Designing a minibinder against the Sphingobacterium RNA polymerase alpha subunit

The target, from the alpha subunit of Sphingobacterium DNA-directed RNA polymerase, is: MNPSEIISKLKELQARGEHMVSISELLDFIQRRNEELLYGVDLFNERFSLDPQLVTLLNDHGINTVGDLCSKSITDLLRIKSFGKRRGYQIYDFLRQFNLKLAP

The starting binder, 93 residues long, is: SKERAEKFLTFLNALFEHMQSFLTDDQFKALKIIIKASRSAVENGEPLEDAFVPIEYAENFKRLITNFLAYAFESGSSDEDEDELLSLFFSLN

The two are predicted to dock like this:
């Protein structure tokens, strides 16, 4: 079945009241699963491009996972010795990549 | 938005290209249908909220994604294609 025939068939099924799901709903599912799966991932995960010295510093303060990190505010992090504005920007850049934020 | 839809399509095409040997026939069929519905929406300037697939294909796709993400974050597993897929996946917004 060529692409045009597939689209016509999908519209026919929708018109008959078949149980349909929008593509937007699938993208929303992906975004929710992203957060759920990420929160448990260790910051040392080899797929993250975080500075190992930064991760070690965070681990020394009980911040071991993405979820632990997201539970902290920037104020909480700035209280850590050797954690200054440059490392704050690194964390913002990292979290933005995954559409995540620090706590208020 | 058109940018969000194009990023999604790019991710789907990469997943199709790189994960064929890891997909069941049902997952592969679901992925193809979702790609075609998404591509049609992008080409016609239609919002993704108005592009639909049968729930059976949606559920197979959700299982595929769940399995991919679980596999991708397993300890000791990494390759260049998986890193590309993860980068594309996390660029979705």
């Amino acid at each position: 079945m060529n692409p045009s025939e597939i689209i016509s068939k999908l519209k026919e099924l929708q018109a008959r009241g078949e149980h349909m799901v929008s593509i937007s709903e699938l993208l929303d599912f992906i975004q929710r699963r992203n957060e759920e799966l990420l929160y448990g991932v260790d910051l040392f995960n080899e797929r993250f491009s975080l500075d190992p010295q930064l991760v070690t510093l965070l681990n020394d303060h009980g911040i071991n996972t993405v979820g632990d990190l997201c539970s902290k505010s920037i104020t909480d992090l700035l209280r850590i010795k050797s954690f200054g504005k440059r490392r704050g920007y690194q964390i913002y850049d990292f979290l933005r990549q995954f559409n995540l934020k620090l706590a208020p | 938005s058109k940018e969000r839809a194009e990023k999604f399509l790019t991710f789907l095409n990469a997943l199709f290209e790189h994960m064929q040997s890891f997909l069941t026939d049902d997952q592969f069929k679901a992925l193809k249908i979702i790609i075609k519905a998404s591509r049609s929406a992008v080409e016609n300037g239609e919002p993704l909220e108005d592009a639909f697939v049968p729930i059976e294909y949606a559920e197979n796709f959700k299982r595929l994604i769940t399995n991919f993400l679980a596999y991708a974050f397993e300890s000791g597993s990494s390759d260049e294609d998986e890193d590309e897929l993860l980068s594309l996946f996390f660029s979705l917004n």

The site has a strand edge at target M20 to S22, a largely hydrophobic helical face running from I23 through L27 and I30 to L38, and a region around R47, F48 and F98. The starting binder pairs a short strand with the edge, lays its helices over the face, and meets target R47 with its own E82 and D83. Every structure and effect here is a computational prediction, with no experimental confirmation. Each candidate is made from the incumbent, the best design so far, and compared with it. Mutated residues are always the binder's, and the partners they contact are the target's.

1. F11→W/V53→F/A58→I enlarges F11, which grazes target I30, along with V53, backbone-paired to V21, and A58, which rests on V21. This candidate is predicted to engage the target less tightly than the starting design does. No reliable pose emerges, so crowding near the strand edge is only a guess.

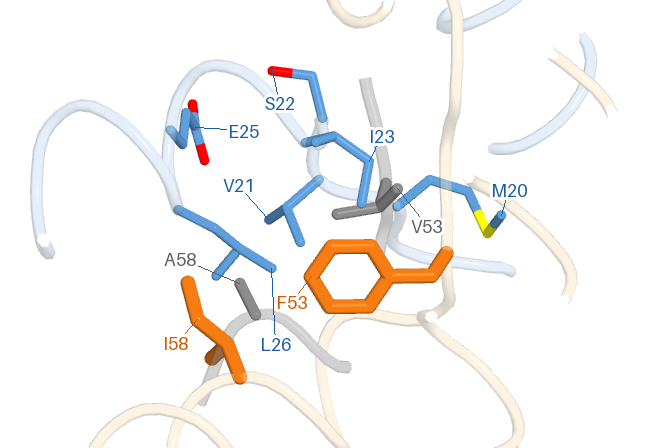
V53→F and A58→I near target M20 to I23, E25 and L26, with old side chains gray, new ones orange and target residues blue. Throughout, dashed lines are the polar contacts of just the one model drawn; the discussion ignores those that don't recur across predictions.

2. L92→I alters a loop residue lying against target L27 and I30. Predicted affinity is maintained, and the incumbent stays. Isoleucine only brushes L27 and N99, suggesting that the leucine's packing contributes little in this setting.

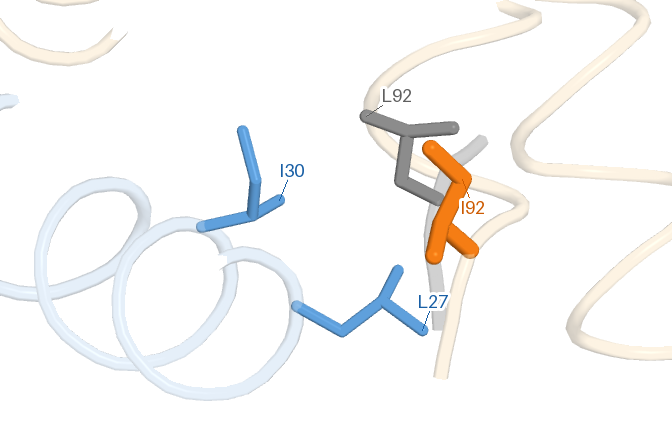
L92→I with target L27 and I30.

3. A72→V enlarges a residue whose backbone hydrogen-bonds to target R47. Modelled binding is essentially unchanged, and the mutation is set aside. Valine keeps the bond, as is reasonable for a main-chain interaction.

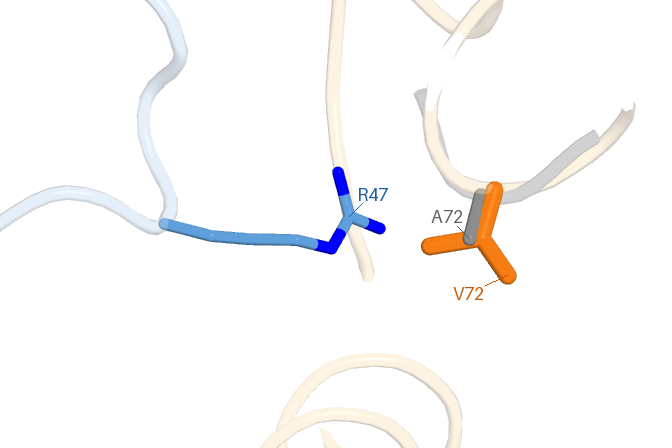
A72→V with target R47.

4. V53→T/F73→Y/D83→Q changes the strand residue paired with target V21, the ring against L38, V41 and F48, and an aspartate bridging to R47. Versus the incumbent, this variant is predicted to be much the weaker binder. It cannot be placed with confidence. A hydroxyl in a hydrophobic patch and a neutralized salt bridge are both plausible costs, but neither is isolated.

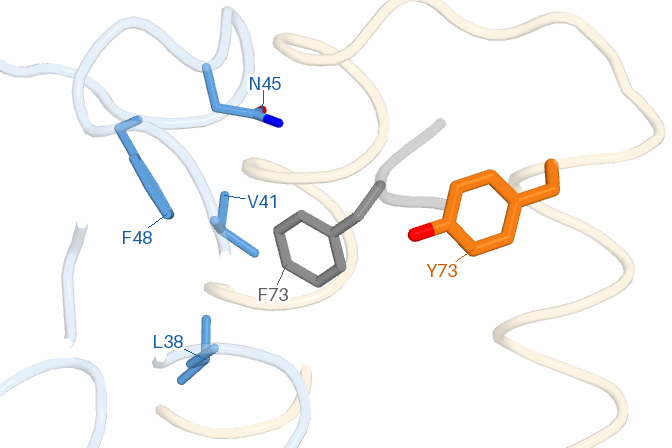
F73→Y, laid onto the earlier design's pose, with target L38, V41, N45 and F48.

5. K62→A trims a lysine lying against target F29. The resulting binder is predicted to engage the target more tightly, and it becomes the incumbent. A62 touches I30 and the pose shifts: binder R4 gains a hydrogen bond to target S24 and binder I55 reaches Q14 and E18, while binder F8, I33 and I34 lose hydrophobic contacts. Removing a long, charged side chain probably lets the helix settle better on this nonpolar face.

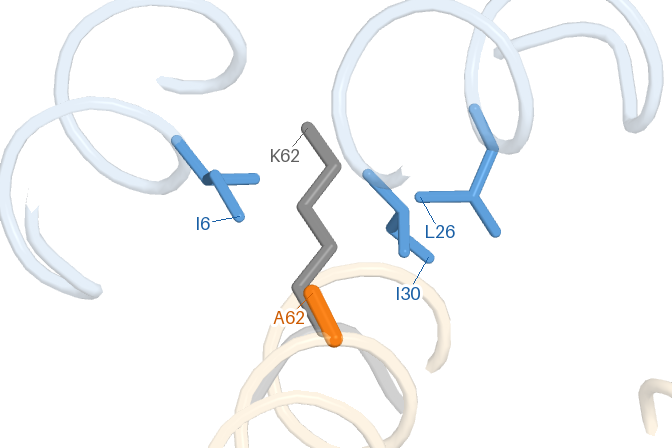
K62→A, with the old binder laid onto the new pose, near target I6, L26 and I30.

6. E49→I/A51→V/A58→H changes residues touching target S24, I23 and L26, respectively. Predicted affinity decreases. I49 adds a backbone hydrogen bond to S22, V51 stays paired with I23, and H58 reaches V21 as well as L26. However, binder R4 and L48 both lose their hydrogen bonds to target S24, which may outweigh those gains.

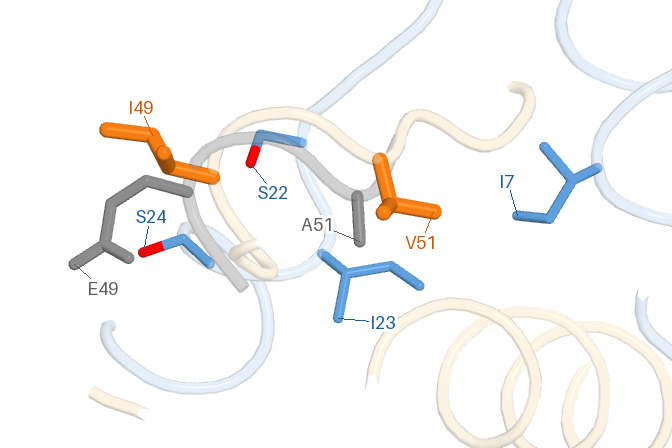
A51→V and E49→I, with the old binder laid onto the new pose, near target I7, S22, I23 and S24.

7. A51→L enlarges a residue that touches target I23 and shares a backbone hydrogen bond with it. Computed binding holds level, so the incumbent stays. Leucine preserves both interactions, while small gains and losses occur elsewhere. The position seems to accept bulk without profiting from it.

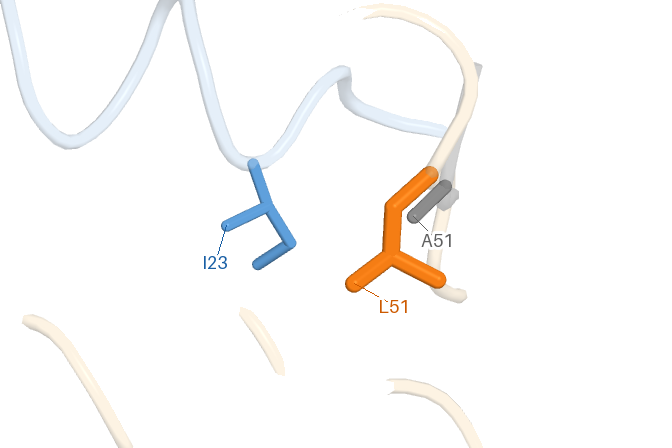
A51→L with target I23.

8. F90→L replaces a ring in contact with target L38 and F98. This variant is probably as good a binder as the incumbent, by prediction, and is not adopted. Leucine gives up L38, keeps F98 and makes a backbone hydrogen bond to N99, apparently an even trade.

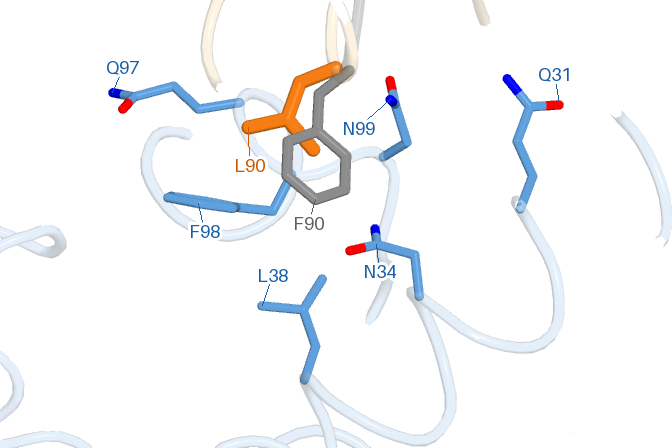
F90→L with target L38, F98, N99 and their neighbors.

9. A51→P/A58→Q/D79→P alters the backbone partner of target I23, a contact with L26, and a loop residue at the fringe of R47. The candidate is predicted to engage the target far less tightly. P51 loses the bond to I23 and touches M20 instead, Q58 spreads over V21, L26 and F29, and P79 stays peripheral. Proline has no amide hydrogen and constrains the backbone, so disturbed pairing at binder position 51 is a likely, though unisolated, cause.

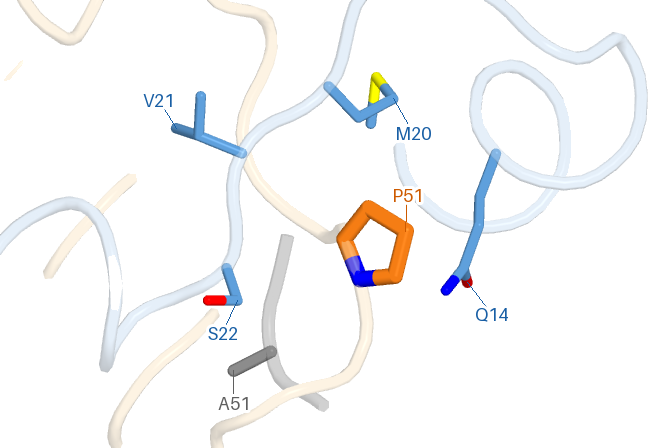
A51→P, with the old binder laid onto the new pose, near target Q14, M20, V21 and S22.

10. A72→D/F90→V changes the alanine that touches and hydrogen-bonds to target R47, and the ring against L38 and F98. Modelled affinity falls. D72 forms a salt bridge with R47 but loses the backbone bond, and binder F73 slips off that arginine. V90 keeps only F98, without the N99 bond that leucine makes. Another acid may add little where binder E82 and D83 already lie close.

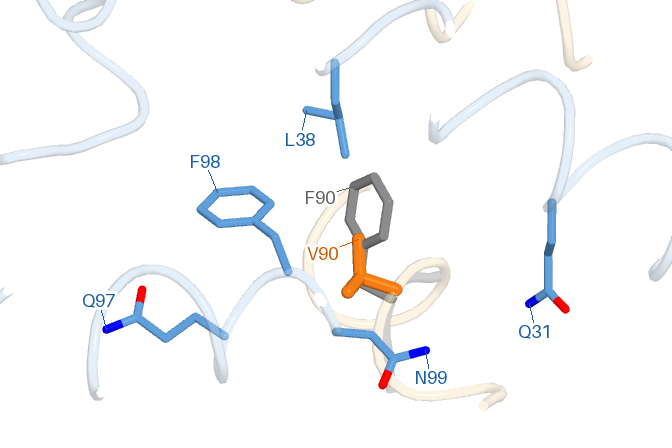
F90→V with target L38, F98, N99 and their neighbors.

11. F8→I removes a ring that spans target I23 and L27. Relative to the incumbent, predicted binding deteriorates. Isoleucine reaches only L27, and binder L48 loses both its contact with target I23 and its backbone bond to S24. The β-branched side chain may sit poorly in this helix and unsettle the neighboring loop.

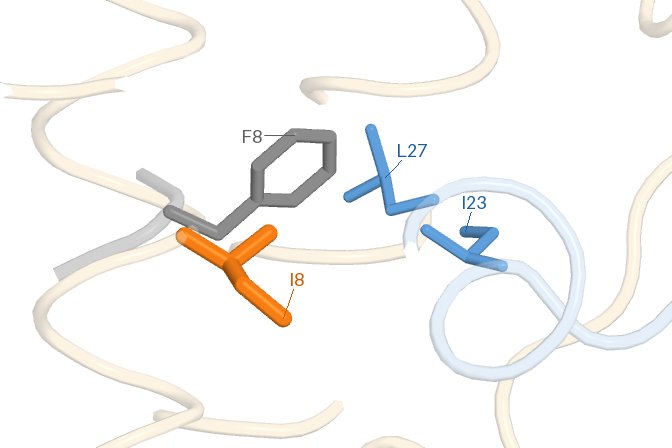
F8→I with target I23 and L27.

12. L69→I/F73→N changes a leucine against target N34 and the ring that covers L38, V41, R47 and F48 while its backbone bonds to N45. The variant is expected to be the weaker binder. I69 moves to L37, N73 merely skims L37 and V41, and binder A72 loses its bond to R47. A small polar side chain probably cannot replace the ring on so broad a patch, although the mutations are not separated.

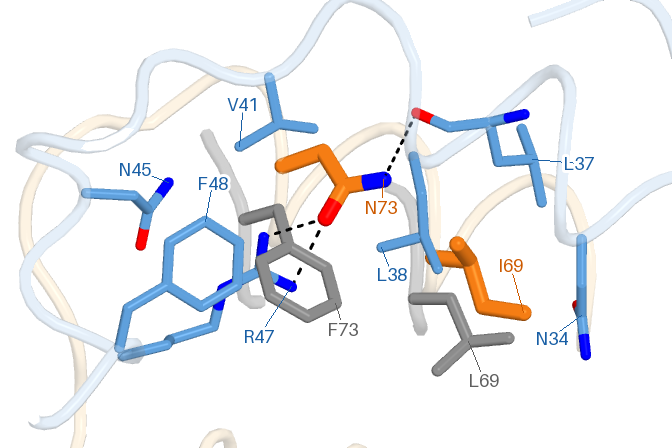
F73→N and L69→I with target N34, L37, L38, V41, N45, R47 and F48.

13. F8→L/E59→H/L69→N alters the ring on target I23 and L27, a glutamate that touches I7 and L10 and bridges to K11, and the leucine on N34. The candidate is predicted to engage the target about as tightly as the incumbent, which stays. L8 keeps only L27, H59 has no stable partner, and N69 hydrogen-bonds to N34. That bond may offset the losses, or they may be cheap. Losing the I23 contact is thus unlikely to be the whole explanation for F8→I.

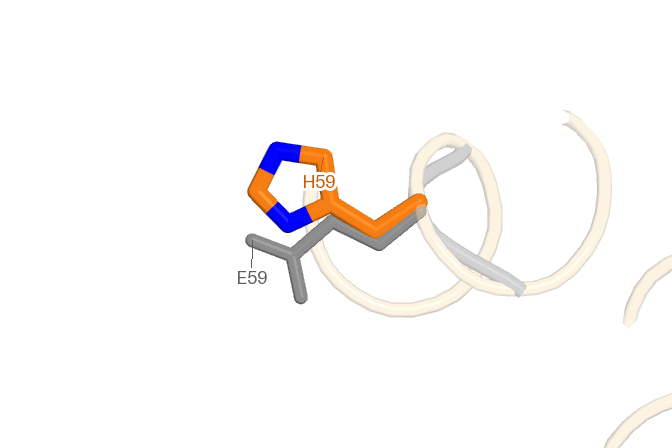
E59→H, with the old binder laid onto the new pose and no target residue near enough to draw.

14. A72→V/L86→Y/F90→L changes two residues against target R47 and the ring on L38 and F98. Predicted affinity increases, and all three mutations pass into the new incumbent. V72 keeps its hold on R47, and L90 touches F98 and bonds through its backbone to N99. Y86 lies against N34 and F98 and hydrogen-bonds to N34, a good match of a polar aromatic to a mixed surface. The other two mutations were each neutral earlier, which points toward the tyrosine, but the gain may need the combination.

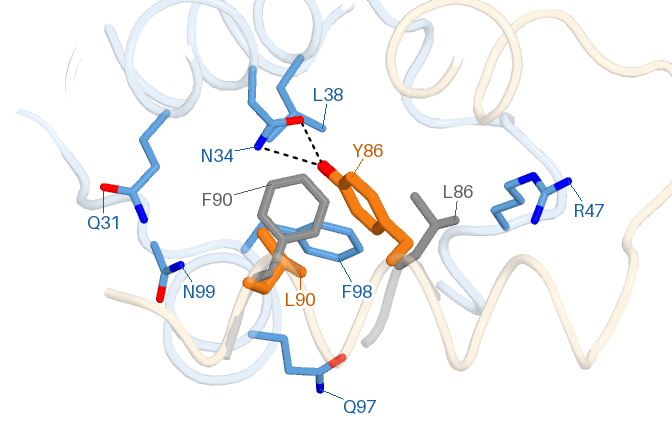
F90→L and L86→Y with target N34, L38, R47, F98, N99 and their neighbors.

15. L48→F/F61→R/F73→M replaces the leucine on target I23 and S24, the ring on L26 and I30, and the ring over L38, V41, R47 and F48. Computed binding deteriorates sharply, and no trustworthy pose remains. Burying an arginine against hydrophobic residues could be costly, but three separate patches are disturbed at once.

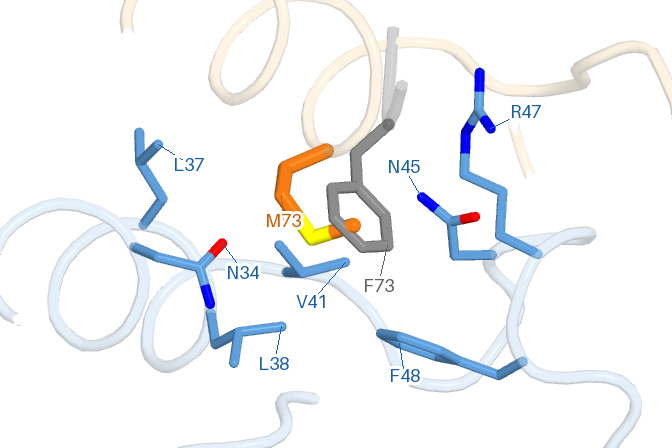
F73→M with target N34, L37, L38, V41, N45, R47 and F48.

16. Y86→F/L90→I/L92→S changes the hydrogen-bonding partners of target N34 and N99, plus a leucine that now only grazes L27 and Q31. This variant is predicted to be a far weaker binder. F86 and I90 keep only F98, S92 has no lasting contact, and binder R4 and F89 let go of target Q31. The lost hydrogen bonds plausibly matter, though their shares are unknown.

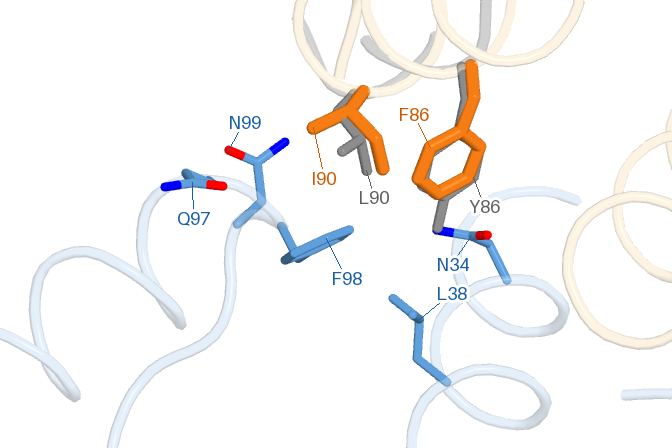
L90→I and Y86→F with target N34, L38, Q97, F98 and N99.

17. F8→Y/V72→W/E82→W alters the ring on target I23 and L27, the valine on R47, and a glutamate bridging to R47. The candidate is modelled as engaging the target less tightly. Y8 keeps the old contacts and W72 adds F98, but W82 finds no steady partner. The lost salt bridge may contribute, as may a new approach of binder R63 to the like-charged target K11.

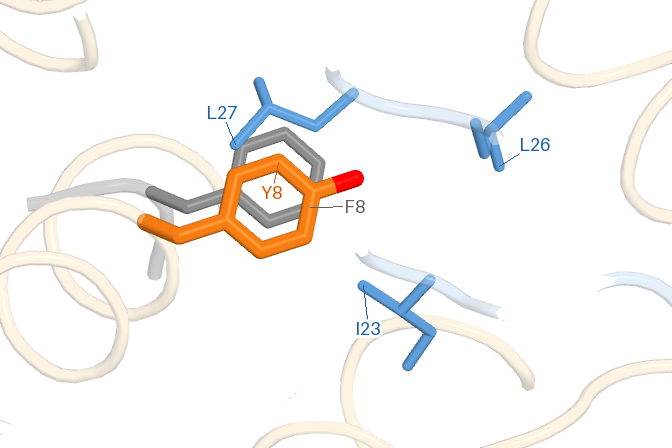
F8→Y with target I23, L26 and L27.

18. I55→Q/L92→I changes the leucine at the edge of target L27 and Q31, and an isoleucine that touches L10, L13, Q14 and E18 to V21, with a backbone bond to H19. Predicted affinity increases greatly, and this candidate becomes the incumbent. Q55 keeps the bond but touches only H19 and V21, while I92 rests on L27 and bonds through its backbone to Q31. Binder E59 leaves target I7, L10 and K11, as binder I34 gains I23 and L26 and binder A37 gains I23. The binder may seat better on the central face once it releases the target's N-terminal helix. L92→I alone was neutral, but in an earlier background, so neither mutation can take sole credit.

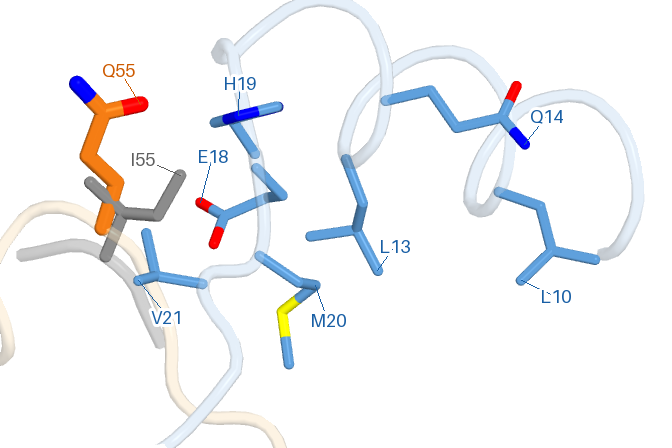
I55→Q with target L10, L13, Q14 and E18 to V21.

The best design overall carries I55→Q/K62→A/A72→V/L86→Y/F90→L/L92→I. It has a confidently modelled interface and is predicted to bind far better than the start. Its sequence is: SKERAEKFLTFLNALFEHMQSFLTDDQFKALKIIIKASRSAVENGEPLEDAFVPQEYAENFARLITNFLAYVFESGSSDEDEDELYSLFLSIN

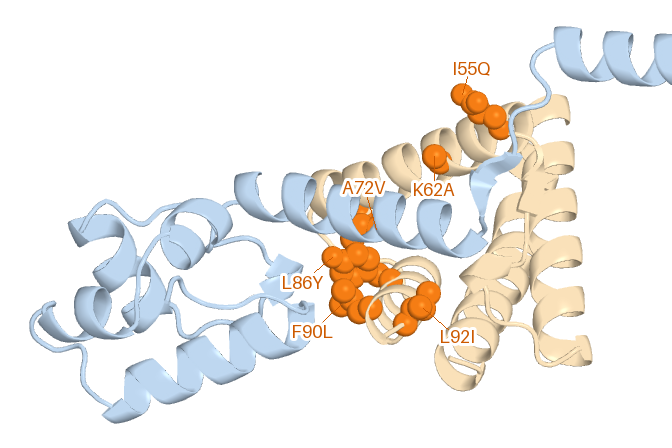
The final complex, with the target pale blue, the binder pale orange, and side chains that differ from the start as orange spheres.

The predictions favor a binder that pairs its backbone with target H19, V21, I23 and S24 through positions 55, 53, 51 and 48. Over the hydrophobic face from target I23 to I30, they favor nonpolar side chains such as binder F8, L48, F61 and I65, with a small alanine at 62 and R4 meeting target D28 and Q31. Binder Q55 with I92 does well despite less contact with the target's N-terminal helix. At the far end, the favored arrangement is phenylalanine at 73 over target L38, V41 and F48, acids at 82 and 83 for R47, tyrosine at 86 for N34 and F98, and leucine at 90 for F98 and N99.

Isoleucine at binder position 8 is disfavored on its own. The other cautions come from combined mutations and are less certain: avoid proline at 51, large side chains at 58, charge at 61, β-branching at 90, replacing F73, and removing the acids that meet target R47.